Interviewer: A tyrosine at the end of a helix, with aspartates nearby on either side, marks this site on a DUF4440 domain-containing protein from Burkholderiaceae. The binder is an antibody Fv.

The target sequence is: MKPEFSLLQMRDVWIDAYKYGDIDQLDFVQSAHFIVKRGETILTKQQQLGHIRTRLAANAWRADELNAHDETKDVMEHAEWATISGTGSMRQNGRVLSRFRFLELWLVSDGRWQVAALCYEDAGNREASS

The starting design is: VH: QVQLQESGPGLVKPSETLSLTCTVSGFSLTDKYLHWVRQAPGKGLEWLGVIYGSGDSYYNTPFTSRLTISVDTSKNQFSLKLSSVTAADTAVYYCARQKIFAFDHWGQGTLVTVSS VL: EIVLTQSPDFQSVTPKEKVTITCRASQSDYGFRHWYQQKPDQSPKLLIKHASTLESGIPSRFSGSGSGTDFTLTINSLEAEDAATYYCQQSNLRSSTFGQGTKLEIK

Structure prediction before any mutation:
Amino acid sequence: MKPEFSLLQMRDVWIDAYKYGDIDQLDFVQSAHFIVKRGETILTKQQQLGHIRTRLAANAWRADELNAHDETKDVMEHAEWATISGTGSMRQNGRVLSRFRFLELWLVSDGRWQVAALCYEDAGNREASS
Amino acid sequence: QVQLQESGPGLVKPSETLSLTCTVSGFSLTDKYLHWVRQAPGKGLEWLGVIYGSGDSYYNTPFTSRLTISVDTSKNQFSLKLSSVTAADTAVYYCARQKIFAFDHWGQGTLVTVSS
Amino acid sequence: EIVLTQSPDFQSVTPKEKVTITCRASQSDYGFRHWYQQKPDQSPKLLIKHASTLESGIPSRFSGSGSGTDFTLTINSLEAEDAATYYCQQSNLRSSTFGQGTKLEIK
């Protein structure tokens, strides 16, 4: 059963839906059991969507124009599952405010790629010893 | 309670600019994709373009030099301007909301006739 | 640049018959496929989204199927109110295209 969009096209859908706070689109592209692991914190799909709804109702979702950018990414795609991992940055008006590492798990469910988990951790600006 | 309604002049002279407004209610412009579609008399549907409620627009290739779509979120409106019109631009013009790639709500449409 | 070609362009049908309308894409581009009904002097109305999902409020006699380049809309027991023009659509994040339409009349 071939998905309607490719993995990277559905990821673009996901990133765009998050950028604009499109709850219906997020619910569509995120699996039923989607989780976000951010440092020590785990958010469920319901908690993430609830936070976005609250921010939208307060006209606060896009107030700071803060956007995530991929800096590097590695894609490992199989027939019904994939991982996308790499490094990214949070930017405002072209200025890098912070950096992070991420891992995404994607699954084919109901004939489409759906994101099942996002794990990321903030590295801070030049905080990590290398 | 989601509603879209097109408005604007029904008659436009050749070579002038066609200008339409779509007024929306029951949803926020800032988090939805909004489209313009037209239909010449007796013909099929033709997609013109899309705008995100807060920003960028994308146009069907034949219209890229003549079409501008814009949004005014404070008025719950988005608009279409089509320059240098000819009789071939005579059509019913629809605005539509996208939800998960499908156009789930359409305006009633407004006929624009291009005639001297 | 994708072209959607519907078949047939026109069909006169008897009530209670099964009707099948096909939509063929000119190439195997990615995108979601939808079906719309348009009655005279009315706006298009969404029937089927994402190839096979029935929109809320649409009668169950309508169904959709297919993937890749070939898609179908089926009306499993035509009623008089189904006389209309039907359009297929392919949409992605930033663009859309429609088929040329299929007109159904009741005989």

How do they meet?

Designer: Nothing here is measured; both structures and outcomes are computed predictions. Binder residues carry HC or LC, for heavy or light chain, and numbering runs sequentially along each chain.

That tyrosine, target Tyr20, lies against HC Tyr52. Among the target's aspartates, Asp16 hydrogen-bonds with HC Tyr33, while Asp22 and Asp24 form salt bridges with HC Lys32 and HC Lys99, respectively. CDR-H3 and the light chain cover the target's hydrophobic Phe5, Val13 and Phe28. Each step is compared with the current lead, initially this design.

Interviewer: Is HC Ile100 to Asn likely to hurt the interaction?

Designer: Yes, it is predicted to hurt badly. The isoleucine, in CDR-H3, rests against target Asp24 and Phe28, whereas the asparagine variant cannot be placed with confidence. A polar amide is probably a poor partner for the phenyl ring.

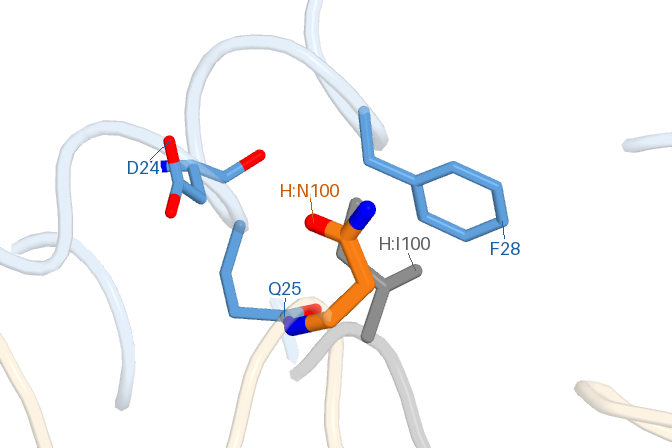
HC Ile100 to Asn, with the old side chain gray, the new one orange, and target Asp24, Gln25 and Phe28 blue. In every panel, a dashed line is a polar contact in that particular model; the discussion ignores those that don't recur across predictions.

Interviewer: What's the effect of HC Ser54 to Trp?

Designer: Negative, by prediction. This CDR-H2 serine only grazes target Tyr20. A bulky indole may crowd that edge, but the variant has no reliable pose to confirm it.

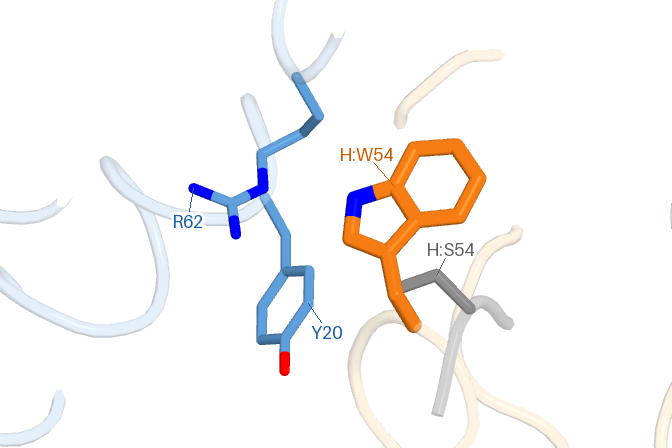
HC Ser54 to Trp, overlaid on the current lead's pose, beside target Tyr20 and Arg62.

Interviewer: Does the HC Phe101 to Ile variant bind less or more avidly than the current lead?

Designer: Far less avidly, as modelled. The CDR-H3 ring sits against target Phe5 and Val13, and without it the binding geometry is uncertain. Isoleucine is also hydrophobic, which suggests that the ring's reach or flat shape matters.

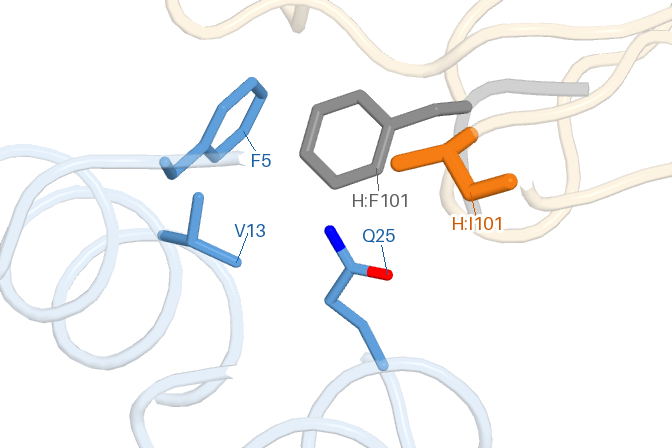
HC Phe101 to Ile, superimposed on the current lead's pose, with target Phe5, Val13 and Gln25.

Interviewer: What's the binding outcome of HC Ile100 to Gln?

Designer: A large predicted reduction. No dependable arrangement replaces the isoleucine's packing against target Asp24 and Phe28. Glutamine is longer than asparagine yet also fares badly, pointing to polarity as the shared problem.

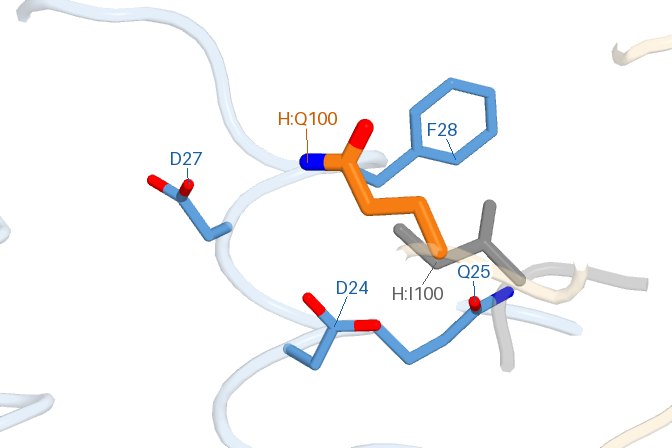
HC Ile100 to Gln among target Asp24, Gln25, Asp27 and Phe28.

Interviewer: Does LC Tyr30 to His strengthen the binder's hold?

Designer: No, computed binding gets much weaker. This CDR-L1 tyrosine lies across target Lys2, Phe5, Ser6 and Gln9. Histidine's contacts are unresolved, but its smaller, more polar ring plausibly covers that stretch less well.

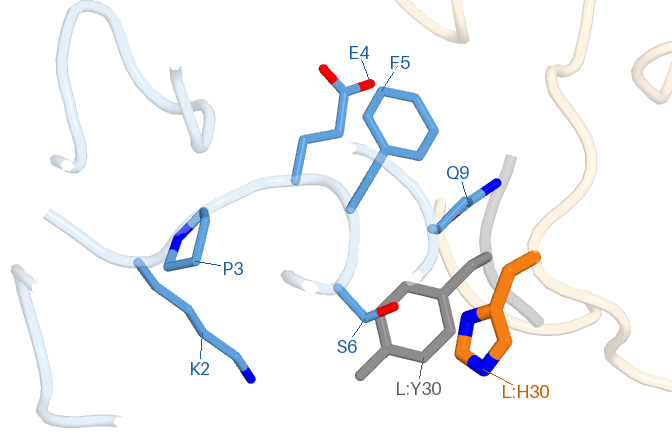
LC Tyr30 to His, with target residues Lys2 through Ser6 and Gln9.

Interviewer: Would HC Tyr52 to Thr harm the interaction?

Designer: Yes, the expected harm is severe. The CDR-H2 tyrosine presses against target Tyr20, and the threonine variant finds no convincing fit. A short, branched side chain probably cannot replace contact between aromatic rings.

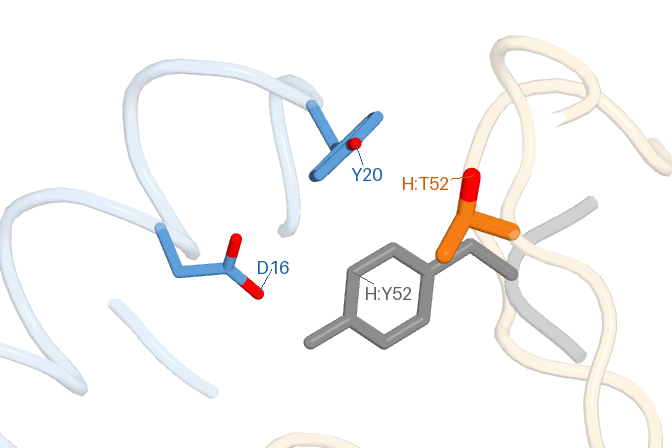
HC Tyr52 to Thr near target Asp16 and Tyr20.

Interviewer: Briefly, what's the effect of HC Lys32 to Val?

Designer: Strongly negative in the prediction. Valine cannot make the salt bridge that this CDR-H1 lysine forms with target Asp22, and the complex becomes uncertain. Losing a positive charge beside an acidic patch is a likely cause.

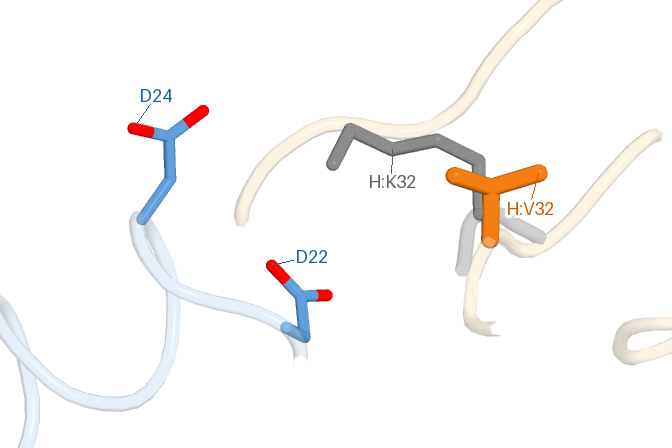
HC Lys32 to Val, laid onto the current lead's pose, with target Asp22 and Asp24.

Interviewer: With HC Lys99 to Thr, does the antibody bind less or more avidly?

Designer: Much less avidly, the model predicts. This CDR-H3 lysine both leans on target Asp24 and pairs with its charge. Threonine, short and neutral, presumably supplies neither the reach nor the attraction, though its placement is unclear.

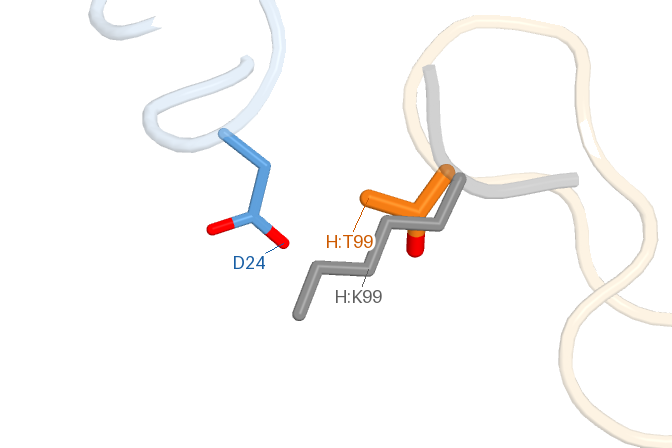
HC Lys99 to Thr beside target Asp24.

Interviewer: What happens to binding with HC Thr30 to Ile?

Designer: A predicted reduction. The threonine, in CDR-H1, makes only glancing contact with target Tyr20, and the variant yields no trustworthy pose. The contacts don't explain this result.

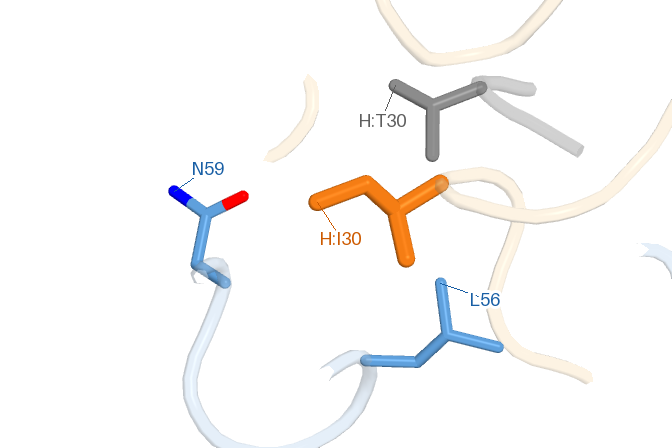
HC Thr30 to Ile near target Leu56 and Asn59.

Interviewer: Does HC Ile100 to Val tighten the hold on the target?

Designer: Yes, it strengthens predicted binding, and this variant becomes the current lead. Valine keeps the packing against target Asp24 and Phe28 and adds target Gln25, which also gains a hydrogen bond with HC Gln98. Unlike the amides, valine preserves a branched hydrophobic surface, and being a carbon smaller than isoleucine may let the loop settle closer.

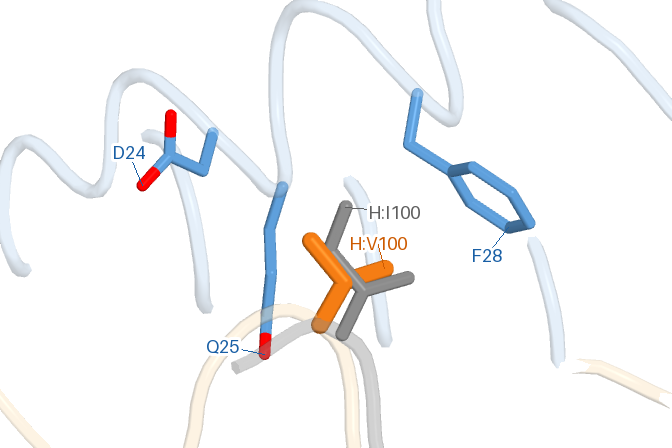
HC Ile100 to Val with target Asp24, Gln25 and Phe28.

Interviewer: Is HC Lys99 to Tyr likely to hurt?

Designer: Yes, modelled binding falls sharply. In the current lead the lysine still lies against target Asp24, while the tyrosine variant has no well-defined pose. With both small threonine and large tyrosine doing poorly, the position seems to prefer a flexible, positive side chain.

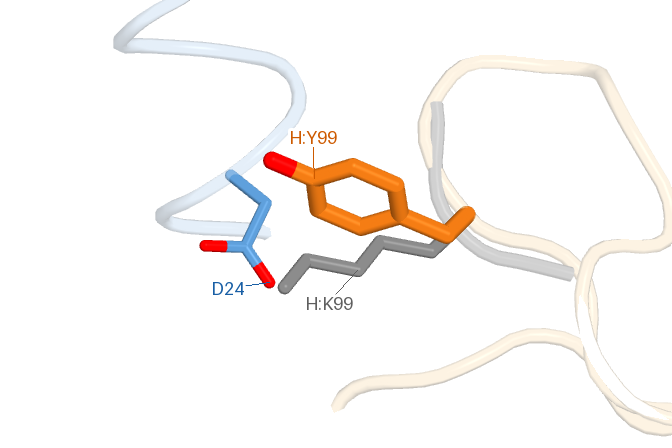
HC Lys99 to Tyr next to target Asp24.

Interviewer: How does HC Asp31 to Gly affect binding?

Designer: Positively, as computed, so the substitution joins HC Val100 in the current lead. The CDR-H1 aspartate brushes target Tyr20 and Leu56. Glycine keeps those faint contacts and also skims target Gly21 and Asp22, while neighbouring HC Thr30 now packs against target Leu56. Removing a negative charge near an acidic surface may help, as may a more flexible backbone; this step cannot separate the two.

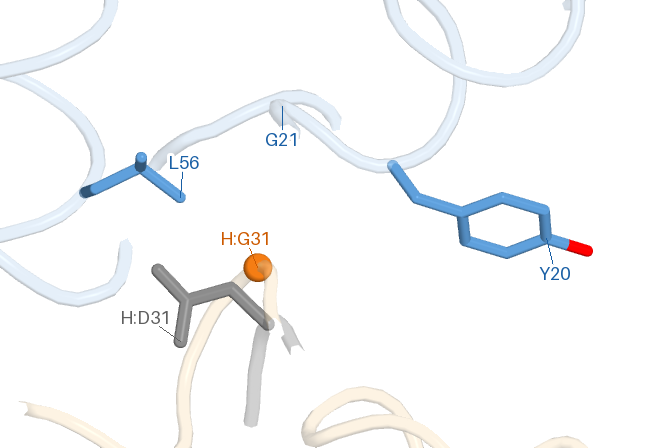
HC Asp31 to Gly with target Tyr20, Gly21 and Leu56.

Interviewer: Does the LC Gly31 to Tyr variant bind less or more avidly?

Designer: Less avidly, by prediction, so the glycine stays. It lies at the fringe of target Phe5. Tyrosine only grazes target Glu4 and Phe5, although LC Tyr30 gains packing against target Ser6. The contacts don't account for the decline; perhaps CDR-L1 benefits from glycine's backbone freedom.

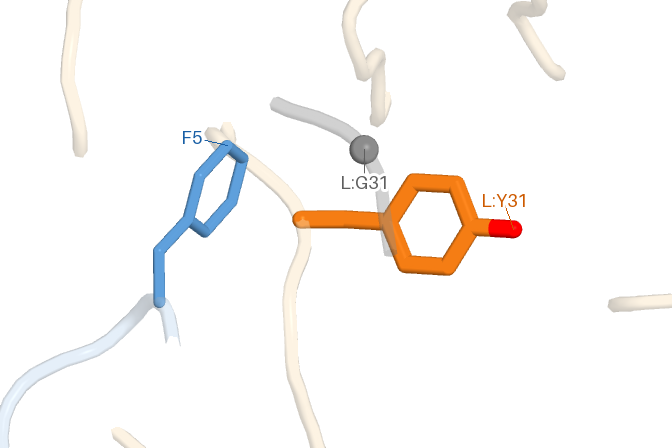
LC Gly31 to Tyr beside target Phe5.

Interviewer: What's the binding outcome of HC Tyr33 to Arg?

Designer: A large predicted improvement, and it is carried forward. The CDR-H1 tyrosine hydrogen-bonds to target Asp16 and rests against target Asp22 and Gln25. Arginine forms salt bridges with both aspartates, still packs against Asp22 and hydrogen-bonds to Gln25. Its broad, positive guanidinium group seems well suited to spanning these acids.

The gain comes despite losses elsewhere. HC Lys32 gives up a salt bridge that it makes with target Asp24 in the preceding lead, and target Gln25 loses its hydrogen bond with HC Gln98 and its packing with HC Val100.

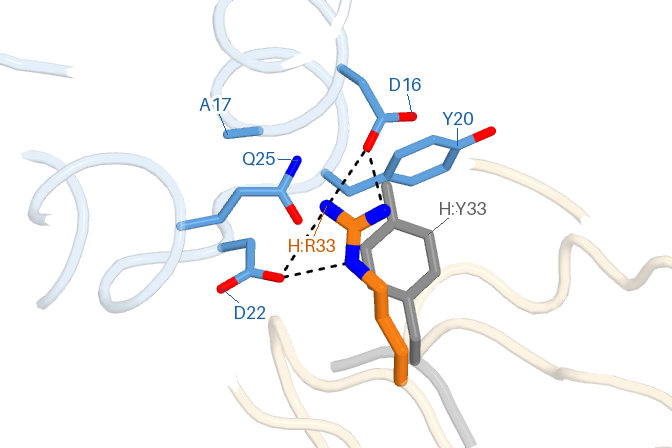
HC Tyr33 to Arg among target Asp16, Ala17, Tyr20, Asp22 and Gln25.

Interviewer: Which design ranks best overall?

Designer: The one combining HC Ile100 to Val, HC Asp31 to Gly and HC Tyr33 to Arg. It is predicted to bind far better than the start, with a confidently modelled interface.

Its sequence is: VH: QVQLQESGPGLVKPSETLSLTCTVSGFSLTGKRLHWVRQAPGKGLEWLGVIYGSGDSYYNTPFTSRLTISVDTSKNQFSLKLSSVTAADTAVYYCARQKVFAFDHWGQGTLVTVSS VL: EIVLTQSPDFQSVTPKEKVTITCRASQSDYGFRHWYQQKPDQSPKLLIKHASTLESGIPSRFSGSGSGTDFTLTINSLEAEDAATYYCQQSNLRSSTFGQGTKLEIK

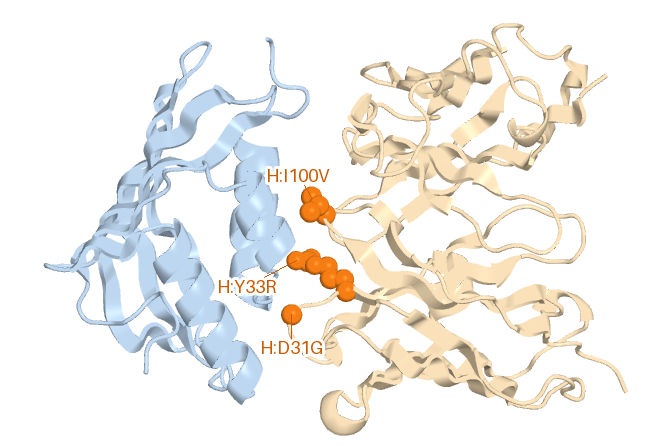
The whole final complex, with the target pale blue, the binder pale orange, and side chains that differ from the start as orange spheres.

Interviewer: So what does this target want from a binder?

Designer: The predictions favor positive charge facing its acidic patch, especially HC Arg33 between target Asp16 and Asp22, along with HC Lys99 against target Asp24. HC Lys32 is preferred over valine in the starting design, though it has no salt bridge in the final one.

They also favor aromatic rings: HC Tyr52 on target Tyr20, HC Phe101 on target Val13 and Gln25, and LC Tyr30 on target Phe5 and Gln9. Beside target Phe28, the compact, hydrophobic HC Val100 does best. Other final contacts are untested by substitution, including HC Asp56 and HC Tyr58 with target Tyr20, LC Phe32 and LC His50 with target Phe28, LC Arg33 with target Glu4, and LC Leu93 with target Asp12, Val13 and Asp16.

At the edges, the predictions favor small residues, with HC Gly31 preferred over aspartate. They argue against bulkier replacements for HC Thr30, HC Ser54 or LC Gly31, and against putting amides at HC position 100, shrinking the interface aromatics or making those lysines neutral.